The target is a bacterial superoxide dismutase, with the sequence: MLKLMQLPYEYDALQPVISRETMTFHHDKHHQTYVDTANKLLEGSEYEEKECPKCLLKSIDDITDDADKKQKLINNLGGVLNHNLFWNTMQPGGSSKPVGELKEAIDKKFGSFEEFKKEFEEAGKGQFGSGWAWLVINDGELEVISTKNQDNPILEGKQAILGNDLWEHAYYLDYQNARAKYLEEWWKLVNWDVIEERYQKAGTCK

The starting design is a 73-residue minibinder, with the sequence: DEEMEALIDAFMDVLYEMQMAIQELEDKGPPPDSPEGRRNQARRELFQAGLILFRRLAEAAERRKERRDDDDQ

Backbone model:
């Protein structure tokens, strides 16, 4: 059974970048409802007791042949997985830039950390409507992509190591219609030690 | 206070359902300048206003809780 992850920090710990009220609504309502809905969709199946949303998404075609149920599972399992990543990859007062092997990979792929950030922000600004911007690993290569709604990159075989939530519930209370400003301020929260760990572990089931 | 927290939680449920309904219609693809698209934009504006109201209610509930805790000292 899927469970709502506990926030790894207090609800106000990401202020002033993300408000306590946003964290309350986002975690306690949106993330919780994705968990509950995914569990309801899996109820009575052989997958009911599974706890790994990424593993379930990778097996989505084994779970159901029904296109409507599959889309609902993609939306809700994606919501669980995406928000687990989101909470875990941010920290109050964390490292402001890449370290280790990830730094070298970013420099090689994008030219610099600043050029990487520019490409990521353009992907986020260019995602029409609700979605996510991502740094992923695809066959060992870093890539910046965006996805709609709650589609997780694992559906295309790509491992997300960093993501930014572009749904209005993620930023509207703090930034209103200024998605670009939200993206710019969000970098202050990214925990680059965690992103390095995710980079090292790419290709495992998590 | 338990009634206030339950009402705020119910309001969050309404906001969640509004956002999902808005998104479902957008995914079906009526043009934004069509009557259906314009109605969905109006719902989005109501959702945004609802978020602002939620913030104010949450702040007020916290202030009331703090005063109660002070009175118990």
């Amino acid at each position: 059974m899927l469970k709502l992850m506990q926030l790894p920090y207090e609800y106000d710990a990401l202020q002033p970048v993300i408000s306590r009220e946003t964290m309350t609504f986002h975690h306690d309502k949106h993330h919780q409802t994705y968990v509950d809905t995914a569990n309801k969709l899996l109820e009575g199946s052989e997958y009911e007791e599974k706890e790994c949303p990424k593993c379930l998404l990778k097996s989505i075609d084994d779970i159901t042949d029904d296109a409507d149920k599959k889309q609902k599972l993609i939306n809700n399992l994606g919501g669980v997985l995406n928000h687990n990543l989101f909470w875990n990859t941010m920290q109050p007062g964390g490292s402001s830039k890449p370290v280790g092997e990830l730094k070298e990979a970013i420099d090689k792929k994008f030219g610099s950390f600043e050029e990487f950030k520019k490409e990521f922000e353009e992907a986020g600004k260019g995602q029409f409507g609700s979605g996510w911007a991502w740094l992923v690993i695809n066959d060992g290569e870093l890539e910046v992509i965006s996805t709609k709604n709650q589609d997780n990159p694992i559906l295309e075989g790509k491992q997300a190591i960093l993501g930014n939530d572009l749904w209005e519930h993620a930023y509207y209370l703090d930034y209103q219609n200024a998605r670009a400003k939200y993206l710019e301020e969000w970098w202050k929260l990214v925990n680059w030690d965690v992103i390095e760990e995710r980079y090292q572990k790419a290709g495992t089931c998590k | 206070d338990e009634e206030m927290e339950a009402l705020i939680d119910a309001f969050m449920d309404v906001l969640y359902e509004m956002q999902m309904a808005i998104q479902e219609l957008e995914d079906k693809g009526p043009p934004p300048d069509s009557p259906e698209g314009r109605r969905n934009q109006a719902r989005r504006e109501l959702f945004q206003a609802g978020l602002i109201l939620f913030r104010r209610l949450a702040e007020a509930a916290e202030r009331r809780k703090e005063r109660r805790d002070d009175d118990d000292q």

The site is largely helical. The binder's first helix runs past target Phe25, Lys29, His30 and His169 toward the loop residues Trp167, Ser130 and Asn149. Its second helix also meets target Phe25, along with Tyr172, Leu173 and the charged Arg20, Glu21 and Glu168. Every structure and binding outcome here is a prediction drawn from a modeled interface, not a measurement.

Following F54S, predicted affinity falls sharply relative to the starting design, which remains the running best. Binder Phe54, on the second helix, rests against target Glu21, Phe25 and Leu173. The variant cannot be placed reliably, so its contacts are unknown, but serine is probably too small and polar to cover this mostly hydrophobic patch.

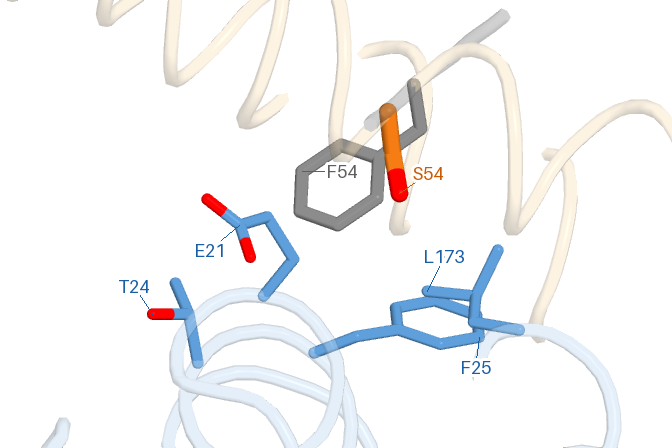
F54S laid onto the earlier design's pose, with the old side chain in gray, the new one in orange, and target Glu21, Thr24, Phe25 and Leu173 in blue. Here and below, any dashes link polar atoms that lie close in one sampled model; the text follows the consensus of the predictions, so the two can differ.

The M20P+F54R variant is predicted to perform far worse than the running best. Binder Met20, on the first helix, originally lies against target Trp167, and no dependable pose emerges after the swaps. Proline may distort that helix, and arginine would bring charge to the patch around target Phe25, but their effects cannot be separated.

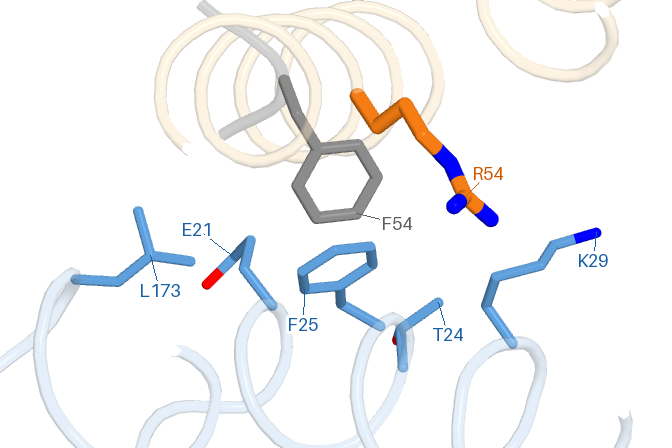
F54R laid onto the earlier design's pose, near target Glu21, Phe25, Lys29 and Leu173.

E62K amounts to a large downgrade in predicted binding. Glu62, on the binder's second helix, forms a salt bridge with target Arg20. The variant's placement is uncertain, although exchanging attraction for repulsion is a plausible cause.

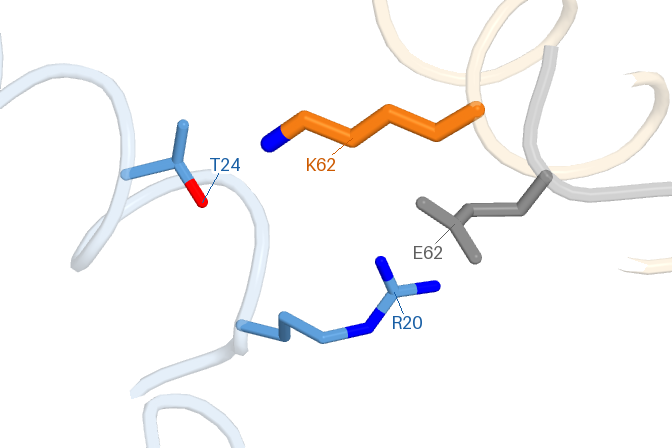
E62K superimposed on the earlier design's pose, beside target Arg20 and Thr24.

The E59Y variant is expected to bind much less strongly than the running best. Binder Glu59, on the second helix, sits near the like charge of target Glu21, so removing it might have seemed helpful. The contacts do not explain the loss, and the variant yields no trustworthy pose to inspect.

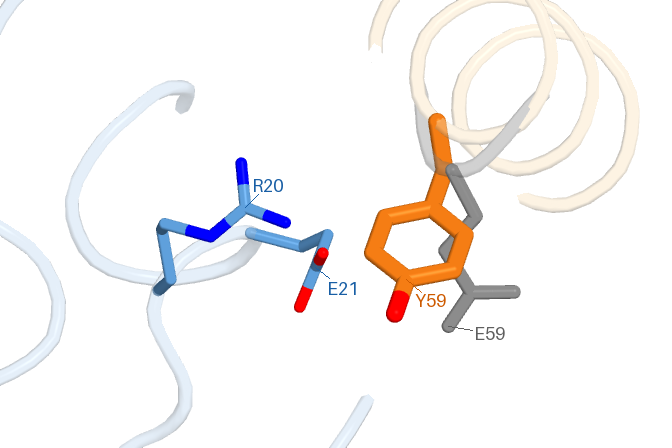
E59Y superimposed on the earlier design's pose, beside target Arg20 and Glu21.

Once F54Y is in the sequence, predicted affinity is higher, and this variant becomes the running best. Binder Tyr54 preserves the ring's packing against target Glu21, Phe25 and Leu173 while adding a hydrogen bond to the backbone of Glu21. Unlike serine or arginine, tyrosine offers a polar group without giving up the aromatic surface, which may be why it suits the patch.

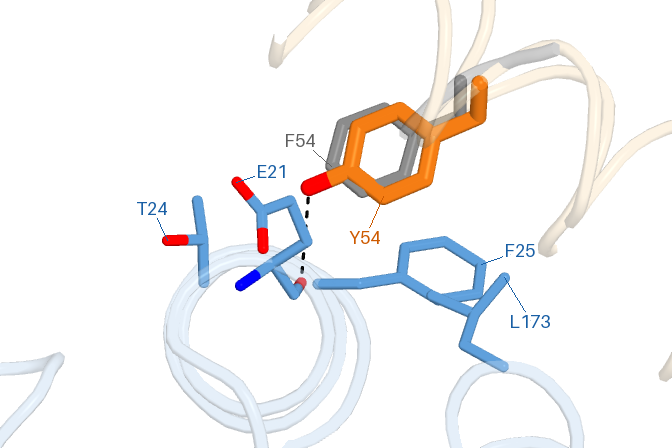
F54Y, with target Glu21, Thr24, Phe25 and Leu173.

The model indicates that Q19E strengthens the interface, and the swap is carried forward with F54Y. Binder Gln19, on the first helix, hydrogen bonds to target His30 and His169 and lies against Trp167 and His169. Glu19 retains all of this and also bonds to the backbone of His169, while binder Gln23 settles against target Ser130. A carboxylate of nearly the same shape as the amide is plausibly the better hydrogen-bond acceptor here.

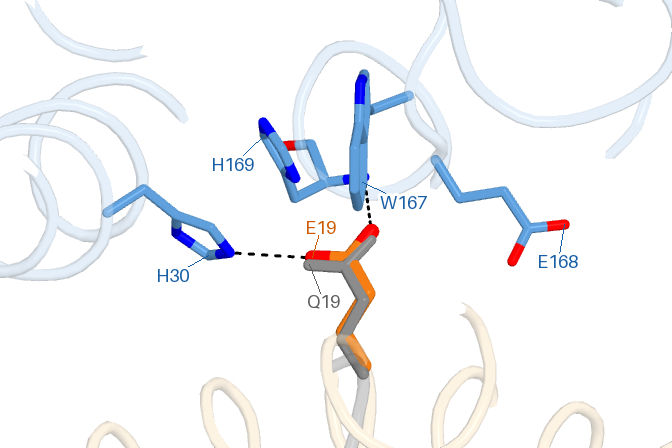
Q19E, with target His30, Trp167, Glu168 and His169.

With M12Y, computed affinity drops far below that of the running best. Binder Met12, on the first helix, fits against target Phe25 and Lys29. Tyrosine keeps these contacts and reaches target His30, with which it packs and hydrogen bonds. However, binder Asp13 loses its salt bridge and packing with target Lys29, and binder Leu15 leaves target Phe25, suggesting that the bulkier ring displaces its neighbors.

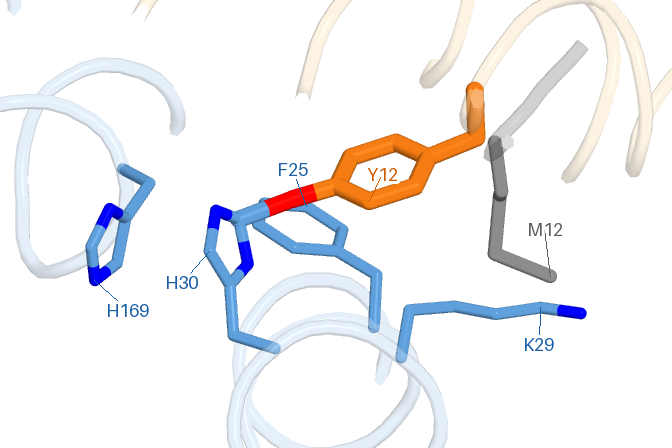
M12Y, with target Phe25, Lys29, His30 and His169.

The Y54F variant performs about on par with the running best in the model, so Tyr54 stays. The reversion removes the hydrogen bond to the backbone of target Glu21 and leaves the packing in place. With binder Glu19 present, the ring therefore appears to matter more than the hydroxyl, despite the earlier gain from F54Y.

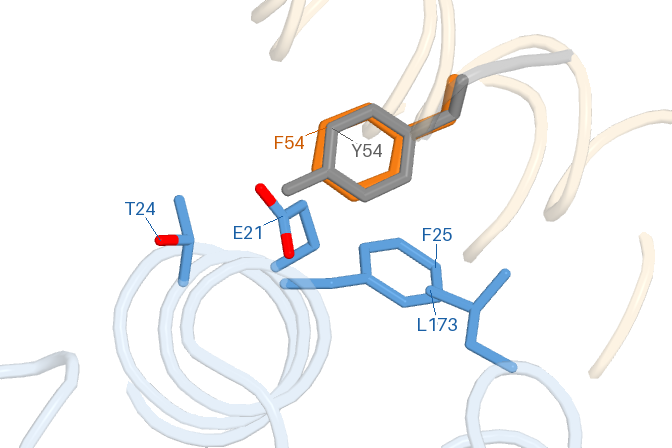
Y54F, with target Glu21, Thr24, Phe25 and Leu173.

I52V can be regarded as roughly neutral for predicted binding, and it is not retained. Binder Ile52, on the second helix, only grazes target Leu173, as does valine. Shortening so peripheral a side chain presumably changes little.

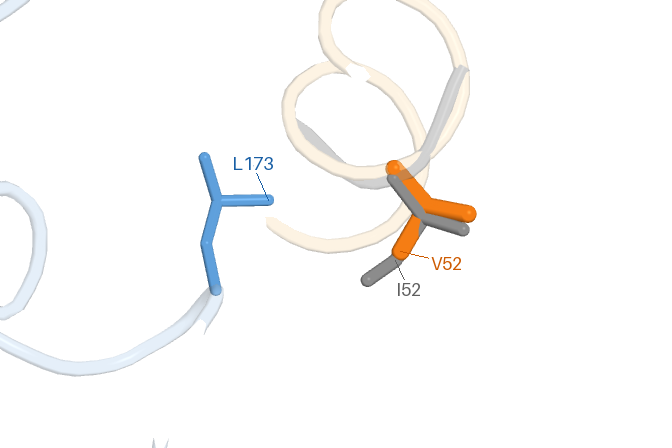
I52V, with target Leu173.

The Q48R+E59Q variant is predicted to bind more strongly than the running best and takes its place. On the binder's second helix, Gln48 hydrogen bonds and packs with target Glu168 and Tyr172, whereas Arg48 forms a salt bridge with Glu168 and still lies along Tyr172. Binder Gln59 merely brushes target Glu21 but no longer presents a like charge, and binder Gln23 loses its packing with target Ser130. Both swaps plausibly suit the target's acidic residues, though neither can be credited alone.

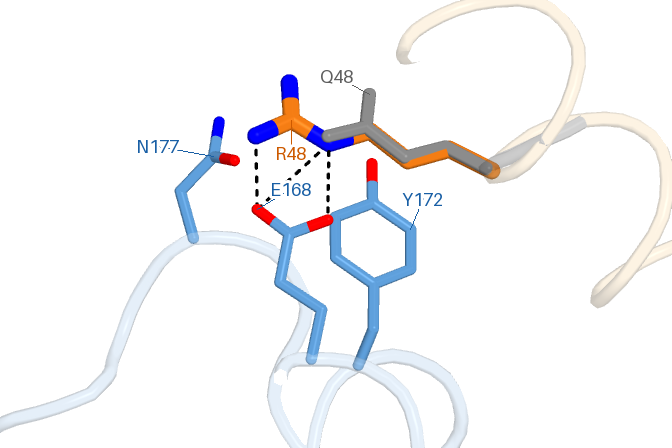
Q48R, with target Glu168, Tyr172 and Asn177.

Once D9Q is introduced, expected affinity is essentially unchanged, and the running best keeps Asp9. This first-helix residue forms a salt bridge with target Lys29, while glutamine finds no lasting partner. The bridge may be dispensable because binder Asp13 pairs with the same lysine.

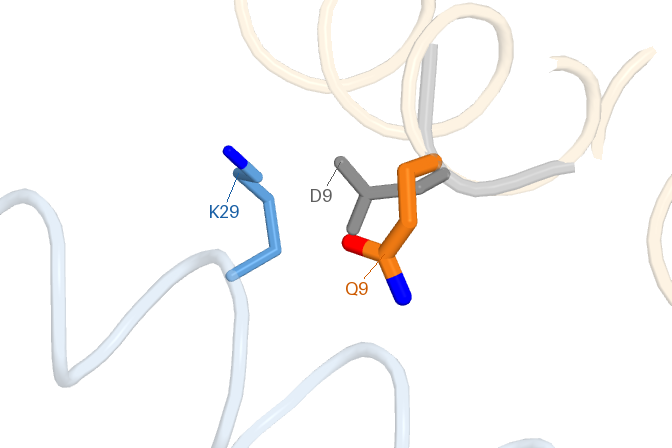
D9Q, with target Lys29.

According to the model, L51R weakens the interface. Binder Leu51, on the second helix, nestles among target Phe25, Tyr172 and Leu173. Arginine trades the Tyr172 contact for packing against target His169 and a hydrogen bond to its backbone, while binder Glu19 loses its own bond to that backbone. A compact hydrophobic side chain seems to suit this spot better than a long, charged one.

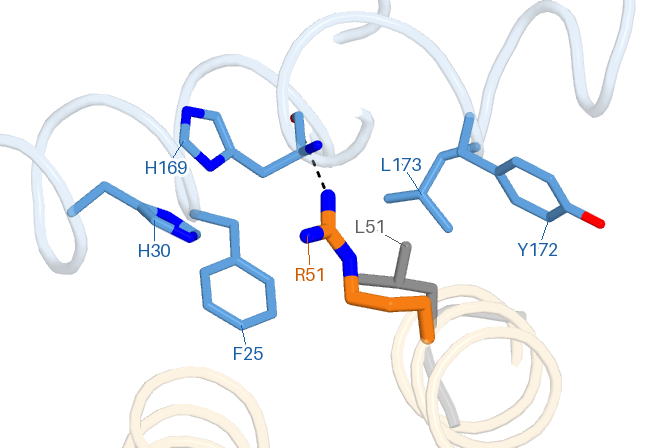
L51R, with target Phe25, His30, His169, Tyr172 and Leu173.

After E19Y, predicted affinity decreases steeply from that of the running best. Binder Glu19 is held among target His30, Trp167 and His169, and the tyrosine variant cannot be positioned with any certainty. Its ring is probably too large to reproduce the glutamate's hydrogen bonds in that space.

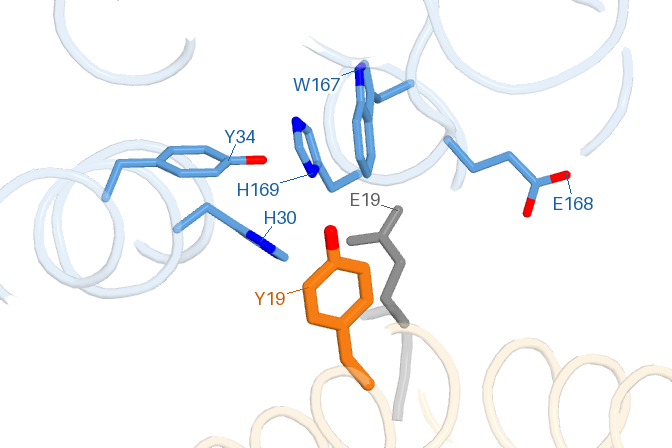
E19Y laid onto the earlier design's pose, near target His30, Tyr34, Trp167 and His169.

The M12S+R48M variant fares worse than the running best in predicted binding. Binder Ser12 still touches target Phe25 and Lys29, and binder Met48 lies against target Glu168 and Tyr172 without a salt bridge. Elsewhere, binder Asp13 stops packing against target Lys29, and binder Glu19 and Tyr54 lose their hydrogen bonds to the target backbone. The smaller side chain, the missing charge or both could be responsible.

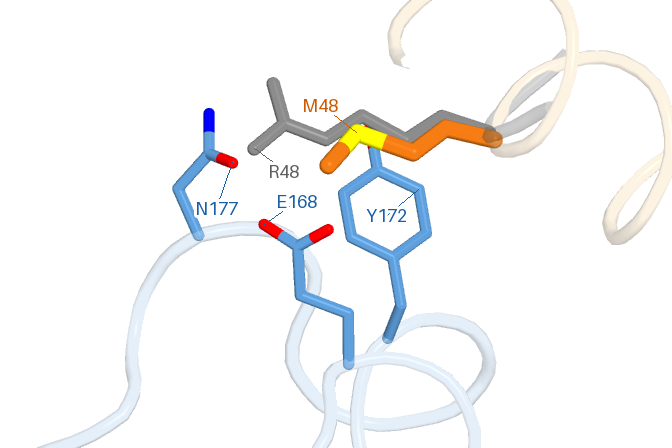
R48M, with target Glu168, Tyr172 and Asn177.

E19A+R48Y represents a large downgrade in modeled binding. Binder Ala19 makes only glancing contact with target His30, giving up the glutamate's hydrogen bonds and packing. Binder Tyr48 lies against target Glu168 and Tyr172, with a hydrogen bond to Glu168 replacing the salt bridge, and binder Arg55 no longer packs against target Leu173. The losses at position 19 look substantial, but the paired swaps leave the cause unresolved.

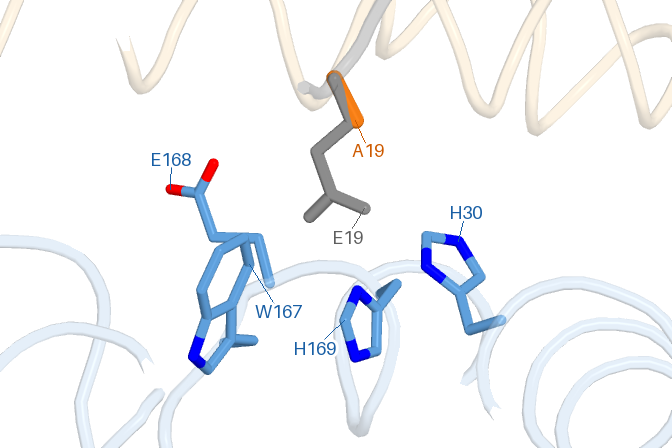
E19A, with target His30, Trp167, Glu168 and His169.

The best design overall carries Q19E+Q48R+F54Y+E59Q. Its interface is modeled with confidence, and it is predicted to bind far better than the starting design. Its sequence is: DEEMEALIDAFMDVLYEMEMAIQELEDKGPPPDSPEGRRNQARRELFRAGLILYRRLAQAAERRKERRDDDDQ

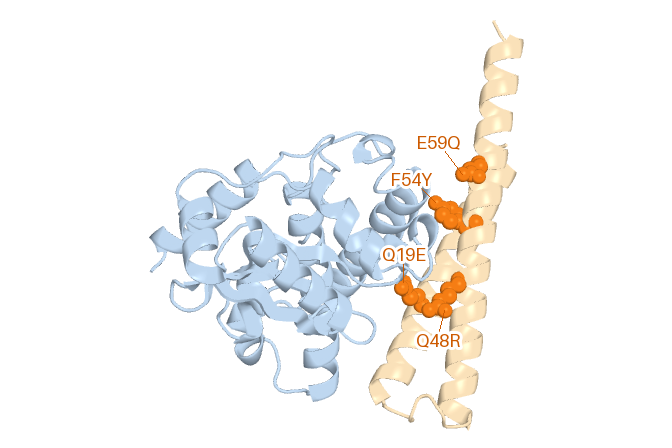
The whole final complex, with the target in pale blue, the binder in pale orange and the side chains that differ from the start as orange spheres.

Taken together, the predictions favor a binder that covers the hydrophobic surface around target Phe25 and Leu173 and complements the polar groups beside it. For packing, they favor an aromatic ring at binder position 54, either tyrosine or phenylalanine once Glu19 is present, with leucine at 51 and methionine at 12. For polar contacts, they favor glutamate at 19 against target His30 and His169, and glutamate at 62 opposite target Arg20. Arginine at 48 and glutamine at 59 are favored as a pair, facing target Glu168 and Glu21, while binder positions 9 and 52 tolerate the modest swaps tried.

The predictions argue against losing the ring at binder position 54, placing a positive charge at 51 or 62, and introducing tyrosine at 12, 19 or 59. New contacts appear most useful when they leave the surrounding packing and hydrogen bonds largely in place.